# Mutating a minibinder against a BppU N-terminal domain-containing protein

A surface built largely of β-strands poses a mixed chemical problem: a binder must cover nonpolar side chains while giving partners to the backbone groups and charges that it shields from water. Here that surface belongs to a BppU N-terminal domain-containing protein, and the binder is a 76-residue miniprotein. Every structure and outcome below comes from computation, not from an assay.

Target sequence: MAGLHNVEIIQGSTFTLEIQWKDASDTPISLDGMLINMQIRKSFEDNDTPLIDLSLGNGITYTGDIGGMIITIPANITRNLKQSTAKYDIEITNGDQVINLLRGNVNIIGEITR

Starting binder: QRSRVVPVPRGGGEQYLYVRVRFTKEQRRHIRETLRRWVVKNARLAAEDPEDYQDTLNSILEFLAEDAEVEAEEQQ

Co-folded model of the target and the binder:
Amino acid sequence: MAGLHNVEIIQGSTFTLEIQWKDASDTPISLDGMLINMQIRKSFEDNDTPLIDLSLGNGITYTGDIGGMIITIPANITRNLKQSTAKYDIEITNGDQVINLLRGNVNIIGEITR
Amino acid sequence: QRSRVVPVPRGGGEQYLYVRVRFTKEQRRHIRETLRRWVVKNARLAAEDPEDYQDTLNSILEFLAEDAEVEAEEQQ
């Protein structure tokens, strides 16, 4: 099933999440030929447009290490996210198989004083 | 920056994700100040969605504890 990891996004700051996927022997697992998608949604609204919708080449890139990916949400986007608690997942597609790799809460935190 | 190891249960054995959120020292200070204010400002969420509020609060407290350790190491 998916790994569980909660993240914090601060309004107006670039968010960067680095992930490397390894097996039980500490051997990196290749991402070659796989699609990578990440969505952030308000909970329970599966038919609504996600708050954030990233894919390989659009907010997600490889690190250059086997099994490594970097997820980036730029500051000009995080600045416009409303303070809330949301859910996210990262989905890997390998041919006909779809795997939920990671999921958790996203706490979107804003500044109180402006 | 410190990585977290997140287990991913799979048939035949476990896999692992090494997860790191990268922030500069200035960003970490900003986040710490903002998170402290978040706790005070969002107390109403505790009534509206107590489970989600508690999960979020735990994540914030965990981040603050880890950040204090990183800052102490950088002061050496």

In the starting model, binder strand 2 pairs with the target backbone from T16 to A24, while strand 1 and two helices cover neighbouring surface. A script chooses the mutations, and each mutant is made from, and compared with, the best design so far. Mutations always refer to the binder, and target residues are labelled as such.

## 1. Q15N and L17F

Binding-wise, the Q15N/L17F mutant is predicted to be impaired. In strand 2, Q15 hydrogen-bonds to target W21 and packs against target W21, D23 and I29, while L17 sits among target I19, W21, L101 and L102. The mutant has no reliable pose. Asparagine may fall short of its partner, or phenylalanine may fit less well.

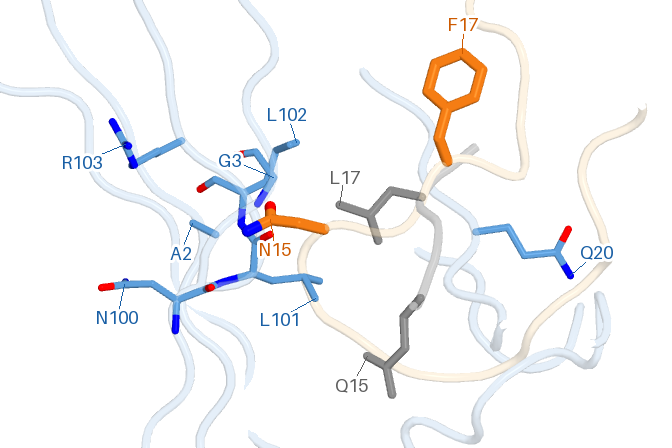
Q15N and L17F overlaid on the earlier pose near target Q20, L101 and L102, with old side chains gray, new ones orange and target residues blue. Dashes in these pictures mark polar contacts in a single prediction; the description keeps to bonds found in a majority of the models.

## 2. Q15Y and R20K

With Q15Y and R20K, both in strand 2, the computed result is a loss of binding. Tyrosine replaces the amide that bonds to target W21 with a bulky ring. Lysine keeps the charge of R20, which forms a salt bridge with target E18, but lacks its broad guanidinium group. No dependable pose shows which change matters.

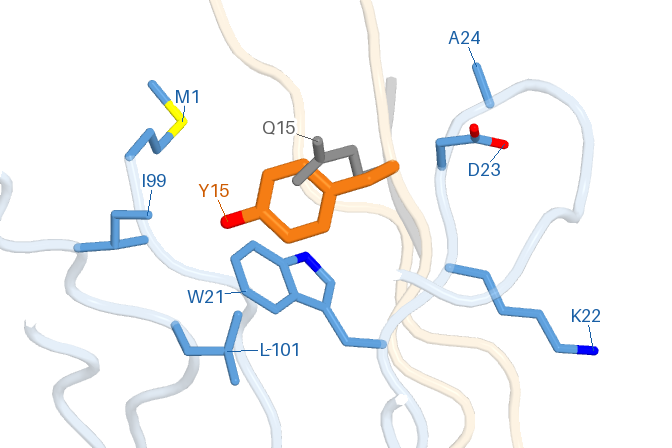
Q15Y with target W21, K22, D23 and A24.

## 3. V8A and Q27F

Predicted binding deteriorates after V8A in strand 1 and Q27F in helix 1. V8 only grazes target M1, G3 and L101, and Q27 only grazes target S13 and T14. The mutant's placement is uncertain, and such light contacts do not explain the loss.

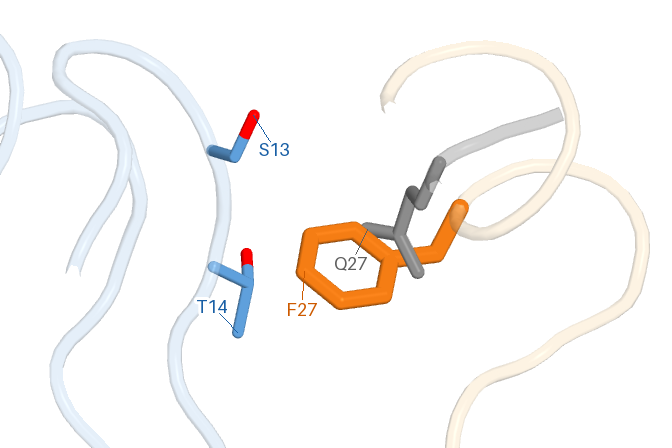
Q27F beside target S13 and T14.

## 4. Y16S and R20K

Given Y16S and R20K in strand 2, the binder is expected to bind worse. Y16 pairs through its backbone with target K22 and packs on target A24. Serine offers less packing surface and favors strands less. R20K again alters the partner of target E18, but with a second mutation present and no trustworthy pose, its share is unknown.

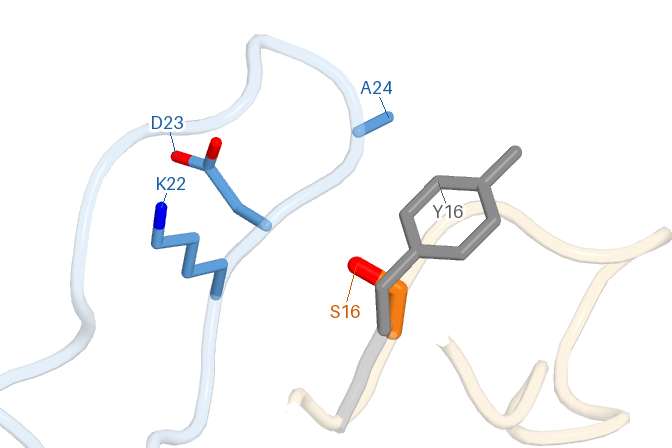
Y16S near target K22, D23 and A24.

## 5. V6A and W38L

The V6A/W38L mutant shows impaired binding in the prediction. V6 in strand 1 rests on target G3, L4 and H5, and W38 in helix 1 rests on target Q83. Both replacements are smaller, so lost packing is a plausible cause, although the model cannot place this mutant with confidence.

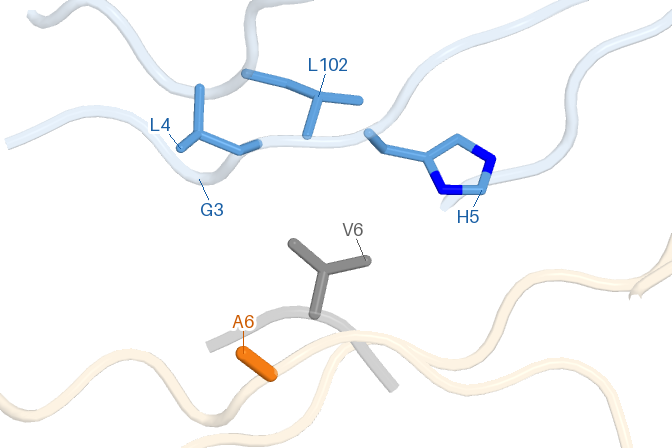
V6A overlaid on the earlier pose, with target G3, L4, H5 and L102.

## 6. G11N and F23Y

For the loop mutations G11N and F23Y, the computed result is a large gain in binding. Position 11 has no steady target contact before or after. F23 only brushes target E8 and T14, whereas Y23 packs on target E8 and hydrogen-bonds to its backbone. The added hydroxyl plausibly anchors the loop, though its effect is not isolated.

Elsewhere, V21, R22 and H30 gain packing on target V7, T16 and I10, respectively, while V19 loses target L17 and L35 loses target I109. Both mutations are carried forward.

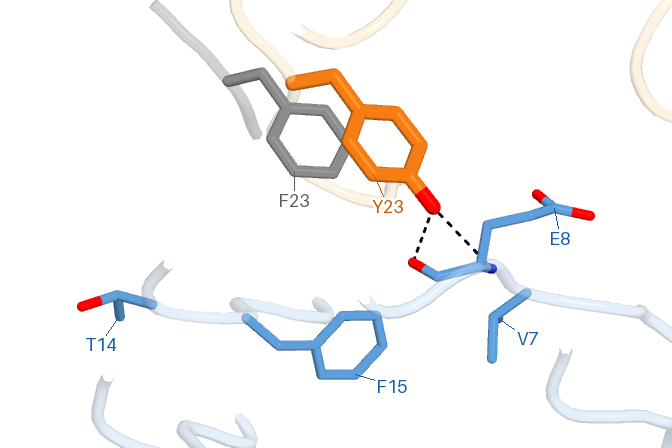
F23Y among target V7, E8, T14 and F15.

## 7. Y18D and R22N

After Y18D in strand 2 and R22N in the following loop, modelled binding deteriorates. D18 keeps the backbone bond to target Q20 and gains a salt bridge with target K22, but loses the hydrogen bond to target D26. N22 keeps only the backbone bond to target T16, giving up packing and the salt bridge with target E18. R4 also leaves target H5. The new charge pair apparently cannot repay these losses.

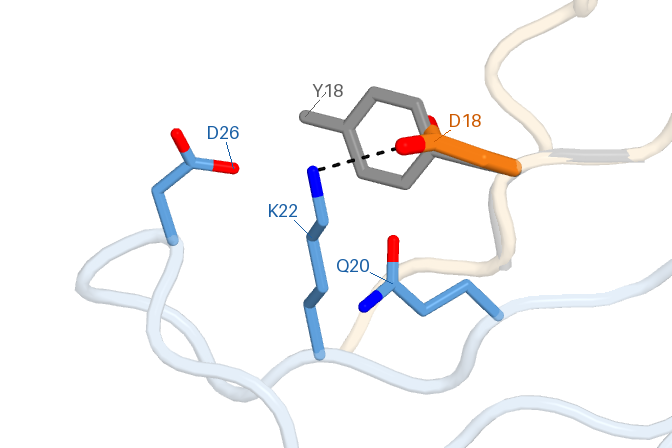
Y18D with target Q20, K22 and D26.

## 8. Q15Y, V19H and H30V

With Q15Y and V19H in strand 2 and H30V in helix 1, the binder is predicted to bind far worse, and no reliable pose remains. The amide at target W21 is again replaced, and a polar ring succeeds the valine against target H5. H30 packs on target I10 and I112 and hydrogen-bonds to the backbone of target G110 and E111, which a valine side chain cannot do. Any of the three could contribute.

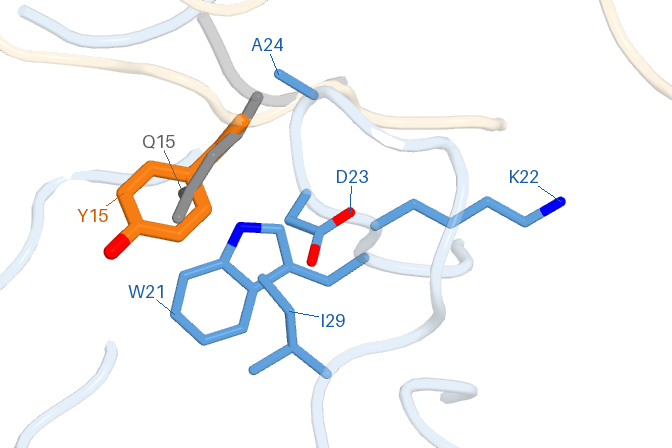
Q15Y near target W21, D23 and I29.

## 9. L17I, Q27F and S59Y

Binding-wise, the L17I/Q27F/S59Y mutant is computed to be severely impaired. Isoleucine changes the branching of the side chain amid target I19, W21, L101 and L102. Q27 by now packs on target I10 and I112, and S59 in helix 2 hydrogen-bonds to target N6 and N105. Large rings may crowd these two sites, but no dependable pose confirms it.

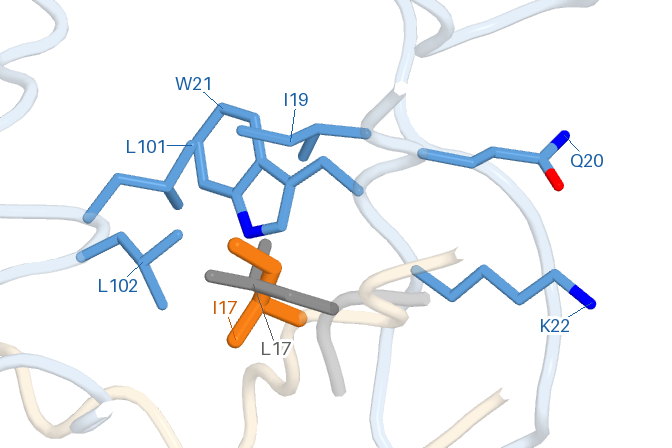
L17I among target I19, W21, L101 and L102.

## 10. Y18H, Y23G and I31L

For Y18H, Y23G and I31L, the prediction is a large loss of binding. Histidine is shorter than the tyrosine that reaches target D26, and glycine removes the ring and hydroxyl that engage target E8. Leucine reshapes the helix 1 contact with target E8, I10 and I109. The mutant's position is uncertain, so several supports may be weakened together.

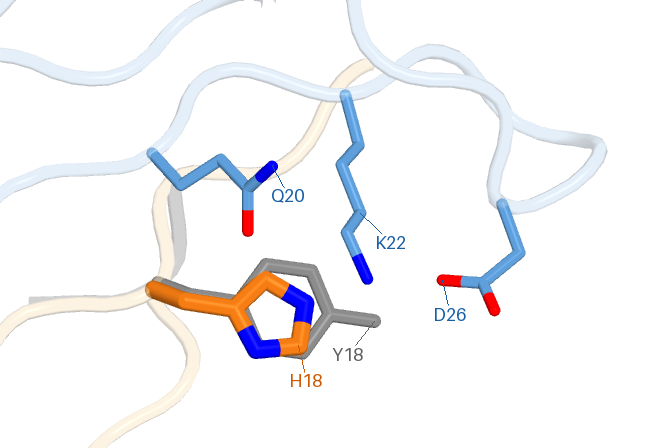
Y18H beside target Q20, K22 and D26.

## 11. E14L, L17P and E62N

Expected binding deteriorates sharply after E14L, L17P and E62N, leaving no convincing pose. Beforehand, E14 in strand 2 pairs through its backbone with target A24, and E62 in helix 2 hydrogen-bonds to target N6. Proline is a natural suspect, since it lacks a backbone NH, distorts strands and removes leucine's nonpolar packing, but it is not tested alone.

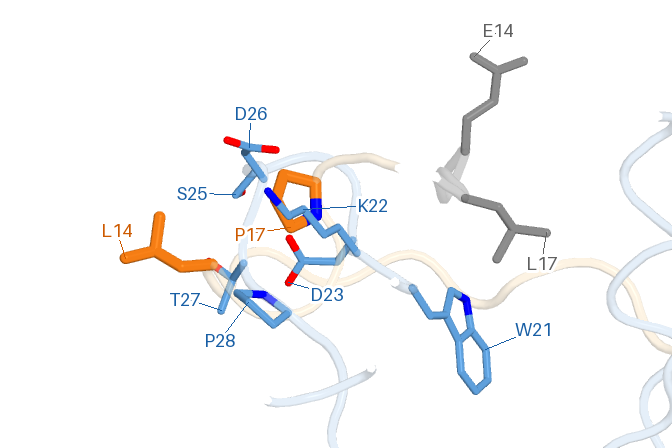
L17P and E14L overlaid on the earlier pose, near target W21, K22, D23 and D26.

## 12. E14H and E26K

Given E14H and E26K, the binder will likely bind no differently, according to the model. H14 loses the backbone bond to target A24 and only skims target D23 and A24. In helix 1, K26 packs on target I112 as E26 does, suggesting that this contact is indifferent to charge. D55 loses a backbone hydrogen bond with target N105. Neither mutation is kept.

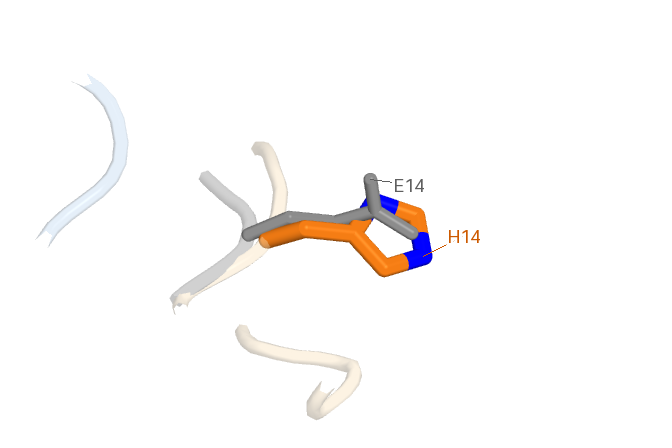
E14H, with no target residue close enough to be drawn.

## 13. V6I and T56P

The V6I/T56P mutant has improved predicted binding. The slightly larger I6 keeps the packing on target G3, L4 and H5. In helix 2, P56 packs on target T85 where threonine makes a hydrogen bond. L35 gains packing on target N107 and I109, and W38 on target I109, while V21 loses target V7 and R22 loses its packing and backbone bond with target T16. Better seating of helix 1 may outweigh those losses. Both mutations are carried forward.

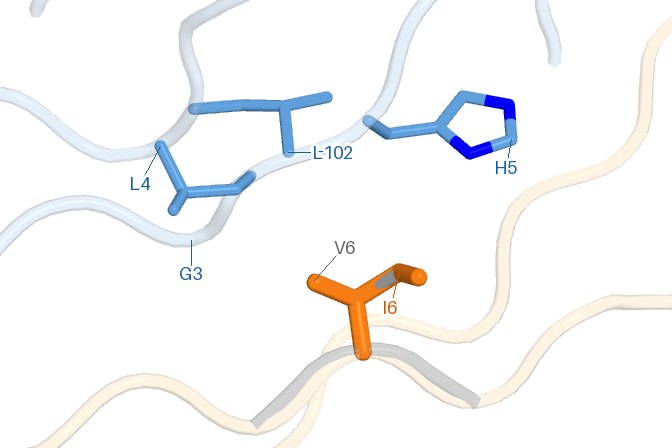
V6I against target G3, L4, H5 and L102.

## 14. E14G and T34S

With E14G and T34S, the computed outcome is a large loss of binding. G14 keeps the backbone bond to target A24, and S34 in helix 1 still packs on target I109. W38 loses target I109, but P9 gains target M1 and R22 regains its backbone bond to target T16. These shifts hardly explain so large an effect. Glycine may loosen the strand, or the missing methyl may weaken the helix's packing.

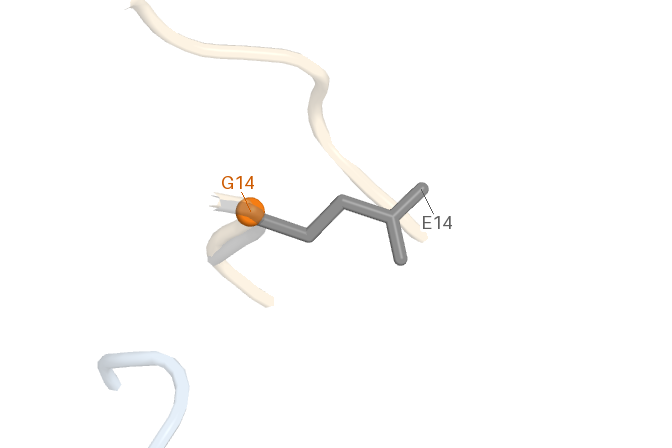
E14G, with no target residue near enough to appear.

## 15. I31N and P56E

Modelled binding deteriorates greatly after I31N and P56E. N31 still touches target I10 and adds a hydrogen bond to target S13, but loses packing on target E8. E56 leaves target T85 and scarcely reaches target Q83.

Q27 loses target I10, and H30 loses target G110 and I112. In exchange, V19 packs on target L17, R37 forms a salt bridge with target E111, and W38 hydrogen-bonds to target Q83. The added polar contacts seem a poor substitute for close packing by the helices.

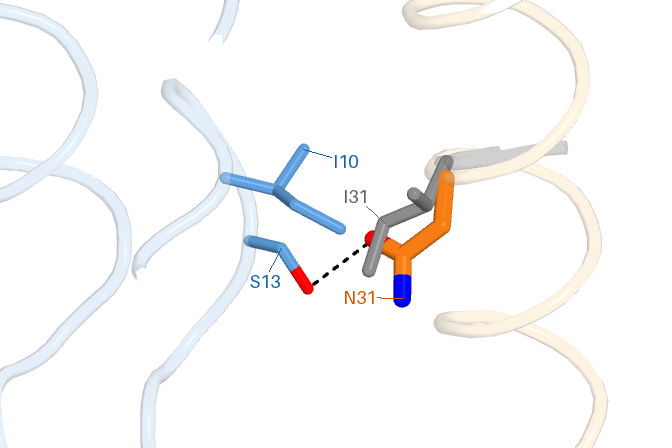
I31N with target I10 and S13, the old binder laid onto the new pose.

## 16. P7R, I60Q and V70L

Given P7R, I60Q and V70L, the binder is expected to bind far better. In helix 2, I60 hardly reaches target N107, whereas Q60 packs on it and hydrogen-bonds to it, an amide meeting an amide. Position 70, in the same helix, has no steady target contact either way.

In strand 1, P7 grazes target G3 and R7 makes no steady contact, yet neighbouring V8 gains packing on target G3, L4 and H5. Removing proline may let the strand settle differently. R4, I6 and R10 lose packing on target H5, G3 and I99, respectively. All three mutations are carried forward, and their contributions cannot be separated.

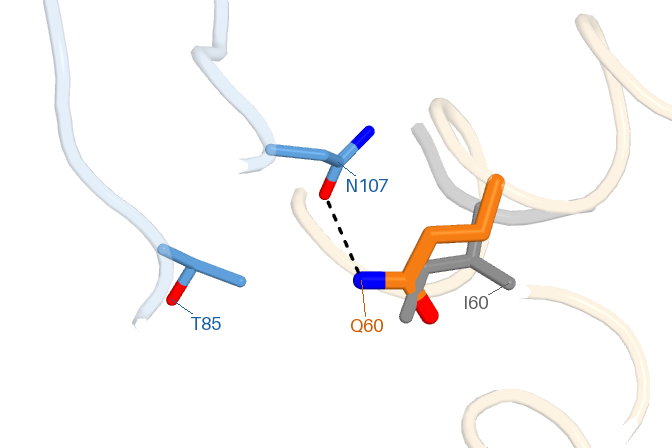
I60Q near target T85 and N107.

## 17. L17F and Y18F

Binding-wise, the L17F/Y18F mutant is predicted to be impaired. F17 keeps all of leucine's partners. F18 retains the backbone bond to target Q20 and packing on target K22, but has no hydroxyl for target D26. N11 also loses a hydrogen bond to the backbone of target M1, V21 its packing on target F15, and R22 its salt bridge with target E18. The missing hydroxyl may matter, although the bulkier F17 could also displace the strand.

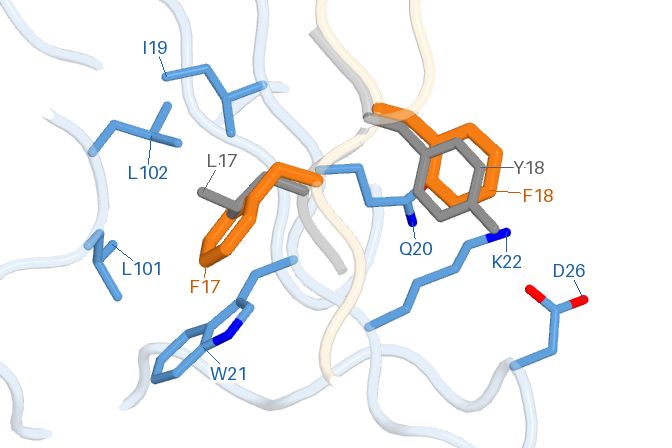
L17F and Y18F with target I19, W21, K22, D26, L101 and L102.

## What the predictions favor

The best design overall is mutant 16, carrying V6I, P7R, G11N, F23Y, T56P, I60Q and V70L. Its modelled interface is confident, and it is predicted to bind far better than the start.

Final binder: QRSRVIRVPRNGGEQYLYVRVRYTKEQRRHIRETLRRWVVKNARLAAEDPEDYQDPLNSQLEFLAEDAELEAEEQQ

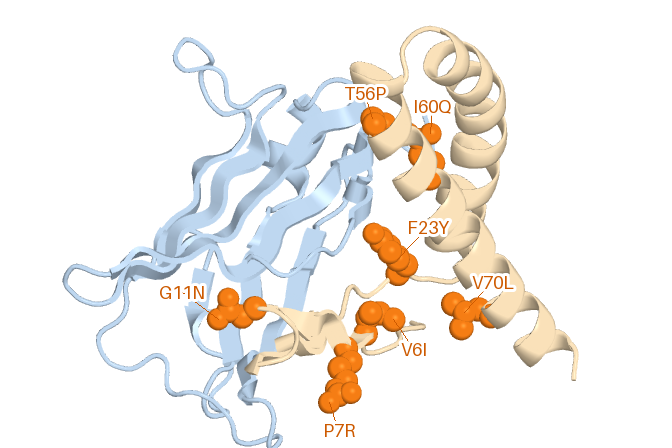
The final complex, with the target pale blue, the binder pale orange and side chains that differ from the start as orange spheres.

Because mutations come in groups, preferences at single positions are inferences. The predictions favor an intact strand 2 paired with target E18 to A24. Along it, they favor glutamine at 15 for target W21, leucine at 17 for the nonpolar patch around target I19 and L101, tyrosine at 18 for target D26, and arginines at 20 and 22 for target E18. Every mutant altering these positions fares worse.

Around that strand, the models favor branched nonpolar residues at 6 and 8 against target G3 to H5, and tyrosine at 23 for the backbone of target E8. Helix 1 covers target I10, I109 and I112 with H30, I31, T34, L35 and W38. Helix 2 offers proline at 56 to target T85, and polar S59, Q60 and E62 to target N6, N105 and N107.

Position 26 appears to tolerate either charge. The changes to avoid, on these predictions, are proline or glycine in the pairing strand, smaller or polar replacements for the nonpolar packing residues, and bulky rings in place of Q15, Q27 or S59.